A tyrosine on one of the target's helices stood out in this binding site, where it shared the surface with two phenylalanines and several acidic residues. The target was a Tsi6 family immunity protein from Weeksellaceae, possibly a single domain of it, and the binder was a 125-residue nanobody.

Target sequence: MNYKEVTTQKEYKNLLNELSVESKNFADKYPQVSIYKSIYNQINDIKNAISNNIRLSENEIYERYSIGAIAIKNFDCDQEIFGRKLQDVFGGLFEYWDMPEK

Starting nanobody: DVQLVESGGGLVQPGGSLRLSCAASGRYFGLQSMGWFRQAPGKAREFVVAITALGRTVDAVSLEGRFTISRDNAKNTVYLQINSLRPEDTAVYYCASARPGRLGRLRNAGAYDYWGQGTLVTVSS

A model of the two together, with the target as the first chain:
Amino acid sequence: MNYKEVTTQKEYKNLLNELSVESKNFADKYPQVSIYKSIYNQINDIKNAISNNIRLSENEIYERYSIGAIAIKNFDCDQEIFGRKLQDVFGGLFEYWDMPEK
Amino acid sequence: DVQLVESGGGLVQPGGSLRLSCAASGRYFGLQSMGWFRQAPGKAREFVVAITALGRTVDAVSLEGRFTISRDNAKNTVYLQINSLRPEDTAVYYCASARPGRLGRLRNAGAYDYWGQGTLVTVSS
């Protein structure tokens, strides 16, 4: 898989936008698979936290978002870029405010 | 916060084997990547091996597969099996934990947020 981890705030925001579109599309195509709507809602919640300058603690990130666990349980993150993106958006939130802007 | 405690170090003869353990505290062990590093006297800390939350391993190219990492998520424990021990393997061995999402950086010590105090492995001549 040819995937590059995000390292800047700009890249992280772009990843959020990509996942928002992708998860919405999956939720619309597979409405019976509840994890896609859950992912979509969580991605939007992260976008809102960032836009409002809400700096969650490490424990708050683990407690508030299940997208890391969803990625591990439901996707082959070595082969499926969507799953890898979910891992990166979850892990990146822990260091987002320390990332360079660009 | 994660606390890491290594154990199992000691004195071994060349050609021998040793199994190190690393007990991790915390509720989120299953989401974290774990790594082993070592530091010989007077040398920089060196990457040995890592394992992702999904169980995929990342090896140091120079160590020729003599080092095998495994994890037991039910016990919050990571193991390092060291085979065919050589005098140059003498070092303090450190367990480390990386928060999620750093999968392409696990060979770099900077990817790890939490470190154990280390356990000494001495390989006699």
């Amino acid at each position: 898989m040819n995937y590059k981890e995000v390292t800047t705030q700009k890249e992280y925001k772009n990843l959020l936008n990509e996942l928002s579109v992708e998860s919405k599309n999956f939720a619309d195509k597979y409405p019976q698979v509840s994890i896609y709507k859950s992912i979509y809602n969580q991605i939007n919640d992260i976008k809102n936290a960032i836009s409002n300058n809400i700096r969650l603690s490490e424990n708050e990130i683990y407690e508030r978002y299940s997208i890391g666990a969803i990625a591990i349980k439901n996707f082959d993150c070595d082969q499926e870029i969507f799953g890898r993106k979910l891992q990166d958006v979850f892990g990146g939130l822990f260091e987002y405010w320390d990332m360079p802007e660009k | 916060d994660v606390q890491l405690v290594e154990s199992g170090g000691g004195l071994v003869q060349p050609g021998g084997s040793l199994r190190l353990s690393c007990a991790a505290s915390g509720r989120y062990f299953g989401l974290q990547s774990m790594g082993w590093f070592r530091q010989a006297p007077g040398k920089a800390r060196e990457f040995v091996v890592a394992i992702t939350a999904l169980g995929r391993t990342v090896d140091a190219v120079s160590l020729e597969g003599r080092f095998t990492i495994s994890r037991d998520n039910a016990k919050n424990t990571v193991y390092l099996q060291i085979n065919s021990l050589r005098p140059e393997d003498t070092a303090v061995y450190y367990c480390a934990s990386a928060r999620p999402g750093r999968l392409g950086r696990l060979r770099n010590a900077g990817a790890y947020d939490y470190w154990g105090q280390g356990t000494l492995v001495t390989v006699s001549s």

Residues are numbered sequentially along each chain, without an antibody numbering scheme. Every statement about binding rests on a score computed for a modelled interface, so neither structures nor outcomes were measured.

That tyrosine, Tyr62, met both the CDR1 and CDR3 loops of the starting nanobody, while CDR2 reached the target around Ile72 and Asp78. Each step mutated the best design so far and was compared with it.

## Step 1: p.Arg99Tyr

With p.Arg99Tyr in CDR3, the nanobody was predicted to bind far more weakly. Arg99 had rested against the target's Glu58 and Phe94 and formed a salt bridge with Glu58. The variant could not be placed reliably on the target. Tyrosine offers a ring for packing but no positive charge, so the lost ion pair was a plausible cause. The starting design was retained.

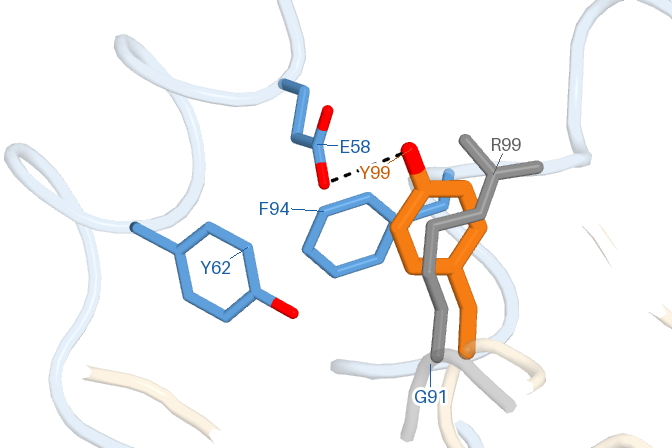
The p.Arg99Tyr site near target Glu58, Tyr62 and Phe94, with the old side chain in gray, the new one in orange and target residues in blue. Throughout, dashed lines are the polar contacts of just the one model drawn; only those that persist from model to model count as bonds in the text.

## Step 2: p.Leu103Glu

The CDR3 mutation p.Leu103Glu left the score essentially unchanged. Leu103 had leaned on the target's Arg84, and its backbone had hydrogen-bonded to Glu5. Glu103 made no lasting contact, even with a positive arginine nearby. The binder's Gly104 also lost its backbone bond to Glu5, while Arg99 gained a hydrogen bond to the backbone of target Phe94. These changes may have offset each other, or the leucine may have contributed little. The mutation was not kept.

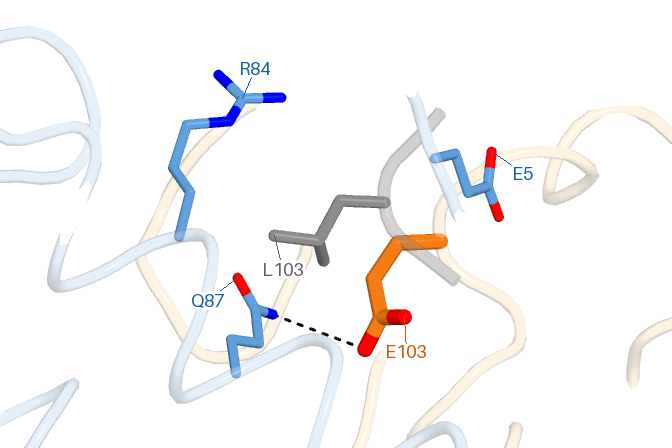
The p.Leu103Glu site with target Glu5, Arg84 and Gln87.

## Step 3: p.Leu31Asn

In CDR1, p.Leu31Asn was far inferior by the score. Leu31 had nestled against the target's Tyr62, Ala69 and Phe90, a largely nonpolar patch. No trustworthy binding arrangement emerged for the variant. Asparagine is close to leucine in size, but its amide needs hydrogen-bond partners, and this patch probably could not repay the cost of taking it out of water. Leucine stayed.

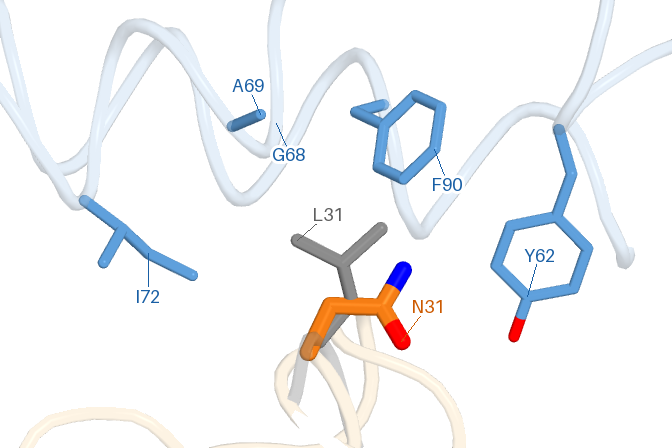
The p.Leu31Asn variant laid onto the earlier design's pose, beside target Tyr62, Ala69 and Phe90.

## Step 4: p.Tyr114Glu

Predicted binding became much weaker with p.Tyr114Glu in CDR3. Tyr114 had hydrogen-bonded to the target's Glu58, and without it the position of the nanobody was uncertain. A charged glutamate cannot donate that bond and would bring a negative charge toward another, which likely made it a poor partner for Glu58. The variant was set aside.

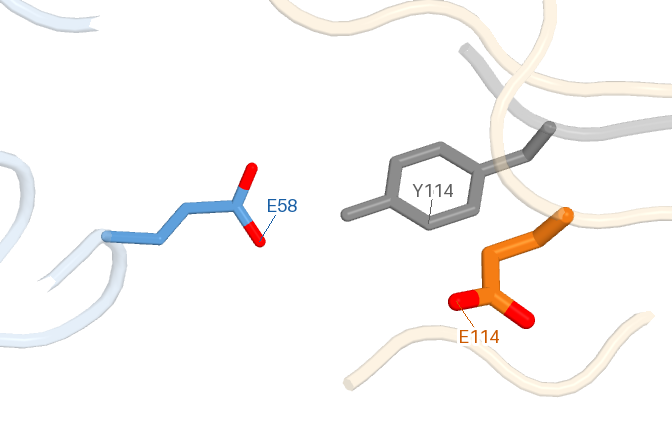
The p.Tyr114Glu site with target Glu58.

## Step 5: p.Leu31Phe

The p.Leu31Phe variant was inferior by the score. Leucine's contacts with target Tyr62, Ala69 and Phe90 gave way to a complex with no dependable geometry. Phenylalanine preserved the nonpolar character, which may explain why the loss was smaller than with asparagine, but its broad, rigid ring apparently fitted less well than a branched aliphatic chain. Leu31 was retained.

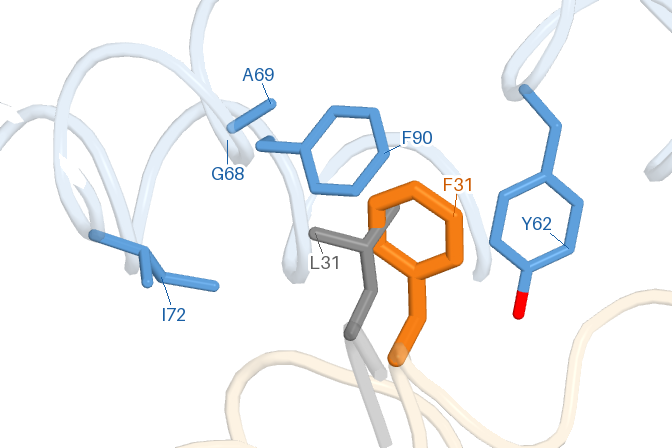
The p.Leu31Phe site among target Tyr62, Ala69, Ile72 and Phe90.

## Step 6: p.Gly101Tyr

Introducing p.Gly101Tyr into CDR3 gave a design predicted to bind far more weakly. Gly101 had only grazed the target's Glu5, Gln87, Asp88 and Gly91, and the variant found no convincing placement. Sparse contact need not mean spare room: a glycine can let a loop pass close to a surface or adopt backbone angles that other residues resist. Tyrosine may have disturbed either role, and it was not adopted.

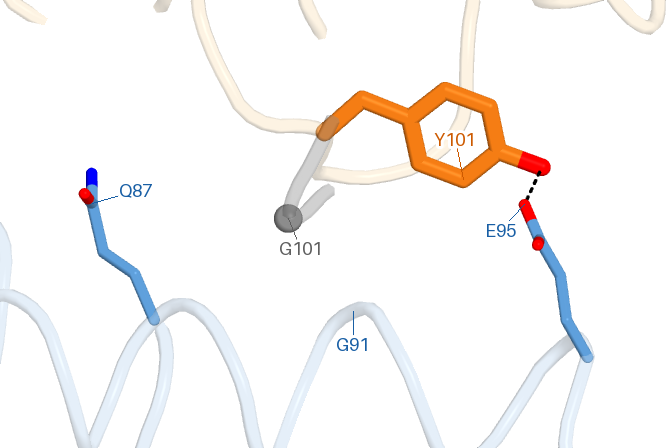
The p.Gly101Tyr site near target Gln87, Gly91 and Glu95.

## Step 7: p.Leu103Phe

By the score, p.Leu103Phe was on a par with the best design so far. Phe103 lay against the target's Gln87, in place of leucine's packing on Arg84 and backbone bond to Glu5. Since an acid and an aromatic ring had both been tolerated, this position seemed to ask little of its side chain. The starting design remained in place.

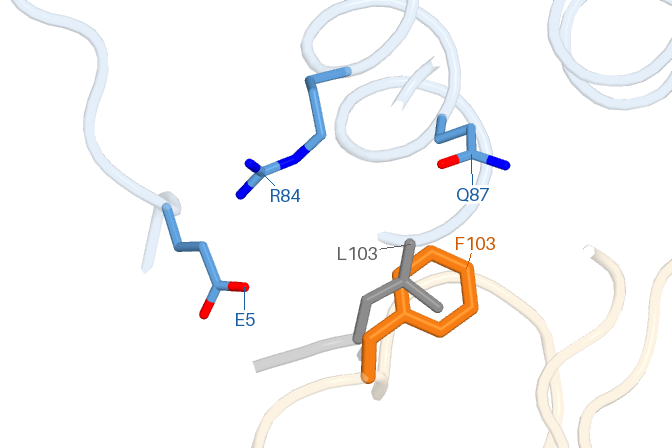
The p.Leu103Phe site with target Glu5, Arg84 and Gln87.

## Step 8: p.Gly104Lys

The CDR3 mutation p.Gly104Lys proved greatly inferior by the score. The backbone of Gly104 had hydrogen-bonded to target Glu5, whereas the lysine variant had no well-defined bound position. That bond had vanished without penalty in step 2, so its loss alone was an unlikely explanation. More probably, the loop needed glycine's small size or flexibility, whatever attraction a lysine might have felt toward Glu5. Glycine was kept.

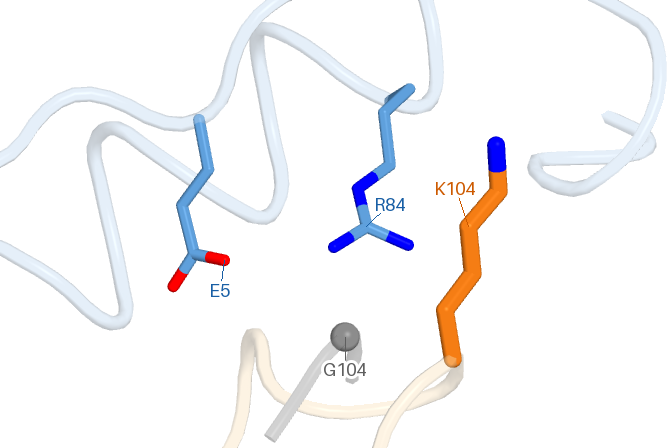
The p.Gly104Lys site with target Glu5 and Arg84.

## Step 9: p.Arg102Tyr

A nanobody carrying p.Arg102Tyr in CDR3 was predicted to bind much more weakly. Arg102 had formed a salt bridge with the target's Glu95, and the variant could not be docked with any certainty. As at position 99, a neutral ring apparently could not stand in for a long, positive side chain facing an acid. The mutation was dropped.

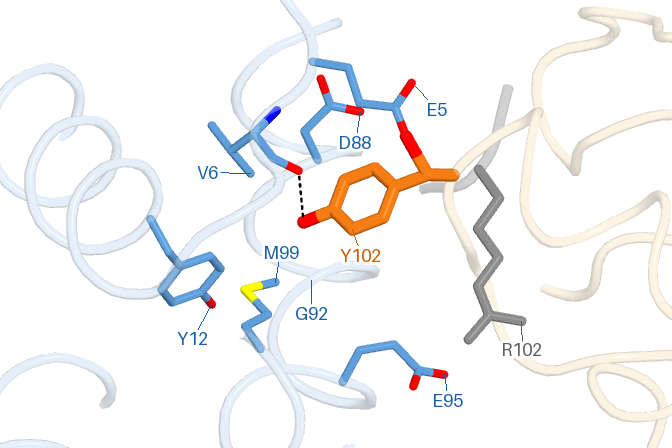
The p.Arg102Tyr site near target Glu5, Tyr12, Asp88 and Glu95.

## Step 10: p.Gly30Ser

With p.Gly30Ser in CDR1, the design was superior by the score. Gly30 had just brushed the target's Ile72, and Ser30 did the same, so the contacts did not explain the gain. Serine restricts the backbone more than glycine and might have steadied the loop that carries Tyr28 and Leu31, though this was conjecture. The variant became the best design so far, and Ser30 was carried forward.

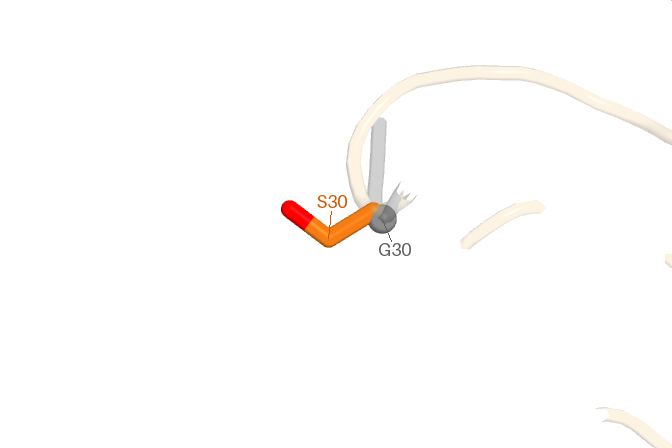
The p.Gly30Ser site, with no target residue close enough to be drawn.

## Step 11: p.Tyr28Trp

The CDR1 mutation p.Tyr28Trp made no appreciable difference to predicted binding. Tyr28 had packed against the target's Tyr62 and hydrogen-bonded to Glu63. Trp28 lay against both residues but lacked the hydrogen bond. Its larger ring system may have made up the difference, suggesting that aromatic surface could serve here without the hydroxyl. Tyr28 was retained.

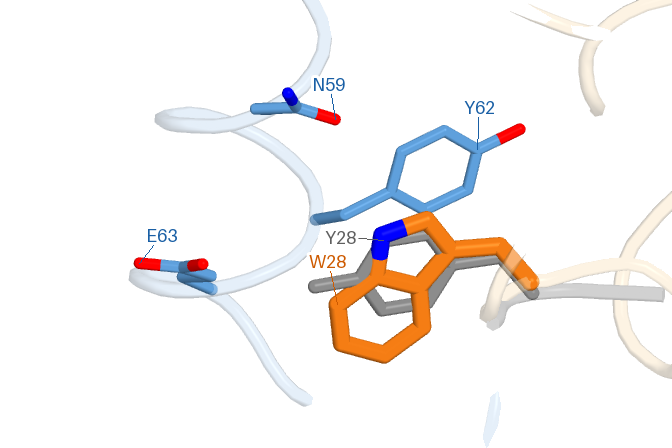
The p.Tyr28Trp site with target Asn59, Tyr62 and Glu63.

## Step 12: p.Leu31Gly

Far weaker binding was predicted for p.Leu31Gly. It removed the side chain that had reached target Tyr62, Ala69 and Phe90, and the modelled complex was unreliable. Glycine would leave that patch uncovered and could also loosen the loop. Together with the asparagine and phenylalanine results, this suggested a need for both nonpolar character and roughly leucine's shape. The best design so far was unchanged.

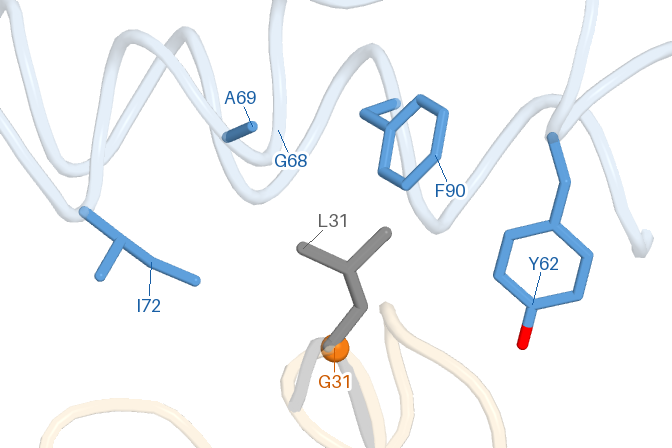
The p.Leu31Gly variant laid onto the earlier design's pose, beside target Tyr62, Ala69 and Phe90.

## Step 13: p.Tyr28Ser

The p.Tyr28Ser design was inferior by a wide margin in the score. Tyrosine had engaged target Tyr62 and Glu63, but serine yielded no credible bound arrangement. It kept a hydroxyl, on a side chain probably too short to reach Glu63 or cover Tyr62. Given that tryptophan had been tolerated, the large ring appeared to be the important feature. Serine was not taken up here.

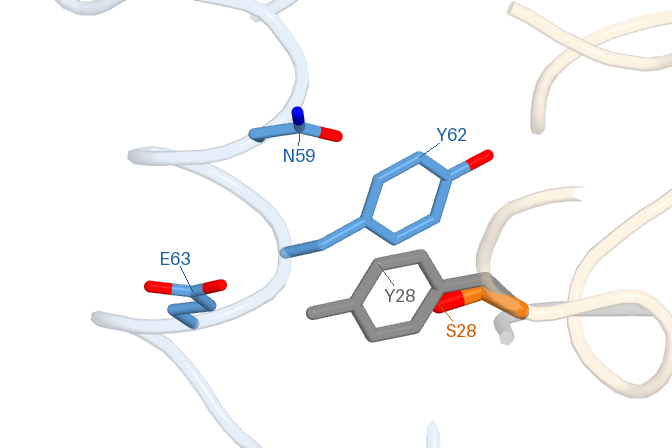
The p.Tyr28Ser variant laid onto the earlier design's pose, beside target Asn59, Tyr62 and Glu63.

## Step 14: p.Gly101Leu

For p.Gly101Leu, the prediction was of much weaker binding. Glycine's light touch on target Glu5, Gln87, Asp88 and Gly91 was replaced by an unresolved binding position. An aliphatic side chain had now fared as poorly as an aromatic one, consistent with a tight space or a backbone shape that favored glycine. Gly101 remained.

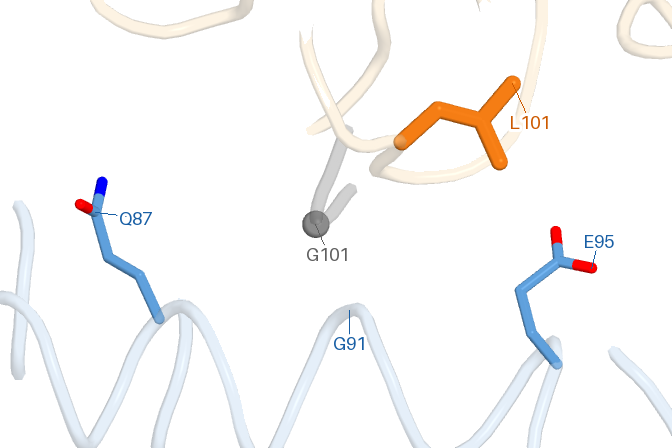
The p.Gly101Leu site near target Gln87, Gly91 and Glu95.

## Step 15: p.Leu54Thr

In CDR2, p.Leu54Thr gave a nanobody predicted to bind more tightly. Leu54 had contacted the target's Ile72 and Cys77, whereas Thr54 rested on Ile72 alone. Elsewhere, the binder's Leu103 lost its backbone bond to Glu5. These losses did not account for the improvement. A smaller, partly polar side chain may have suited the surroundings of target Asp78 while still offering a methyl group to Ile72. Thr54 joined Ser30 in the best design so far.

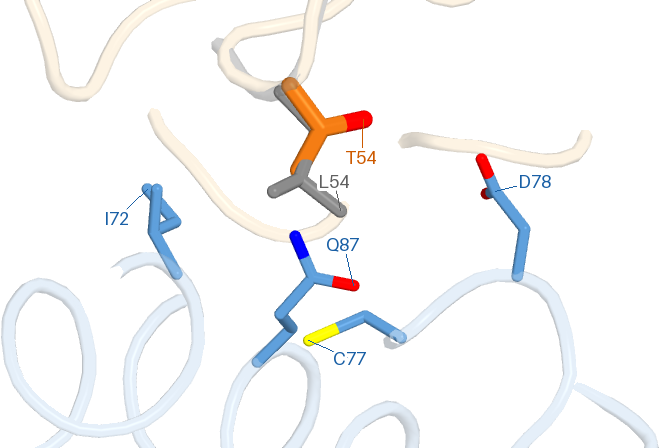
The p.Leu54Thr site with target Ile72, Cys77, Asp78 and Gln87.

## Step 16: p.Pro100Leu

The CDR3 mutation p.Pro100Leu was inferior by the score. Pro100 had sat against the target's Tyr62, Phe90 and Phe94. Leu100 kept Phe90 but traded the other two rings for Gly68, Ile72 and Gln87. The binder's Leu103 regained its backbone bond to Glu5, but Gln32 lost its hydrogen bond to Tyr62 and Arg99 stopped packing against Glu58. Proline's compact, rigid ring probably both fitted the aromatic cluster and held neighboring contacts in register, so far as these shifts indicated. It was retained.

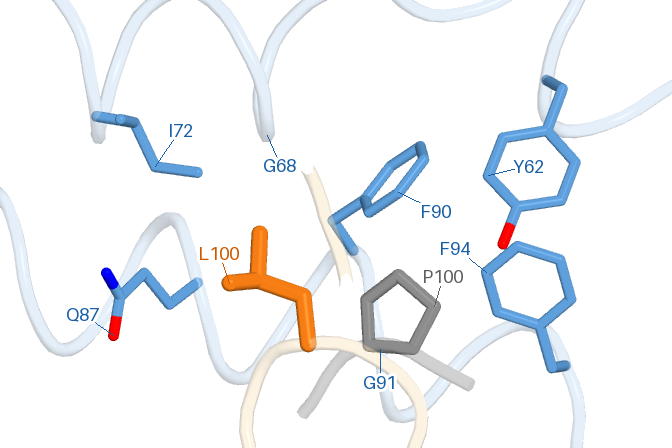
The p.Pro100Leu site among target Tyr62, Ile72, Gln87, Phe90 and Phe94.

## The resulting design

The best design overall carried p.Gly30Ser/p.Leu54Thr. It was far superior to the start by the score, although its modelled interface was only moderately certain. That model also showed salt bridges from binder Arg27 to target Glu63 and from Arg105 to Glu5, neither traceable to a particular mutation.

Final sequence: DVQLVESGGGLVQPGGSLRLSCAASGRYFSLQSMGWFRQAPGKAREFVVAITATGRTVDAVSLEGRFTISRDNAKNTVYLQINSLRPEDTAVYYCASARPGRLGRLRNAGAYDYWGQGTLVTVSS

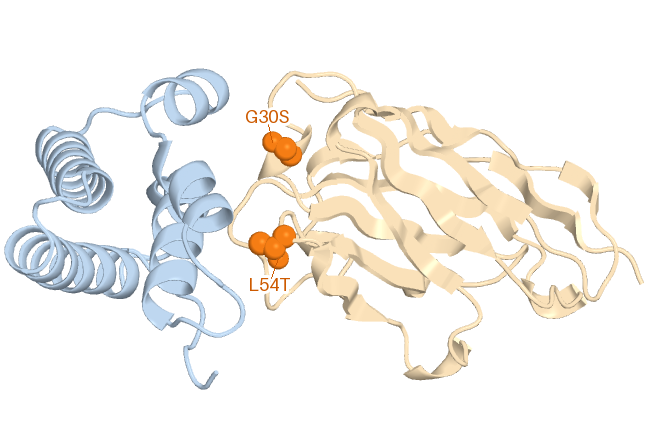
The whole final complex, with the target in pale blue, the binder in pale orange and the side chains changed by p.Gly30Ser/p.Leu54Thr as orange spheres.

## What the target asked of a binder

The predictions favored close-fitting cover for the target's Tyr62, Phe90 and Phe94: a large aromatic at binder position 28, leucine at 31 and proline at 100. For the surrounding acids, they favored Arg99 and the hydrogen-bonding Tyr114 opposite Glu58, and Arg102 opposite Glu95. Binder Gln32, Arg56 and Arg105 also made polar contacts but were never varied. Serine was preferred at 30 and threonine at 54, while 103 accepted quite different side chains.

The changes to avoid, by these predictions, were bulk in place of Gly101 or Gly104, a small residue at 28, a polar, absent or oversized side chain at 31, loss of proline at 100, neutral rings in place of the arginines at 99 and 102, and a negative charge facing Glu58.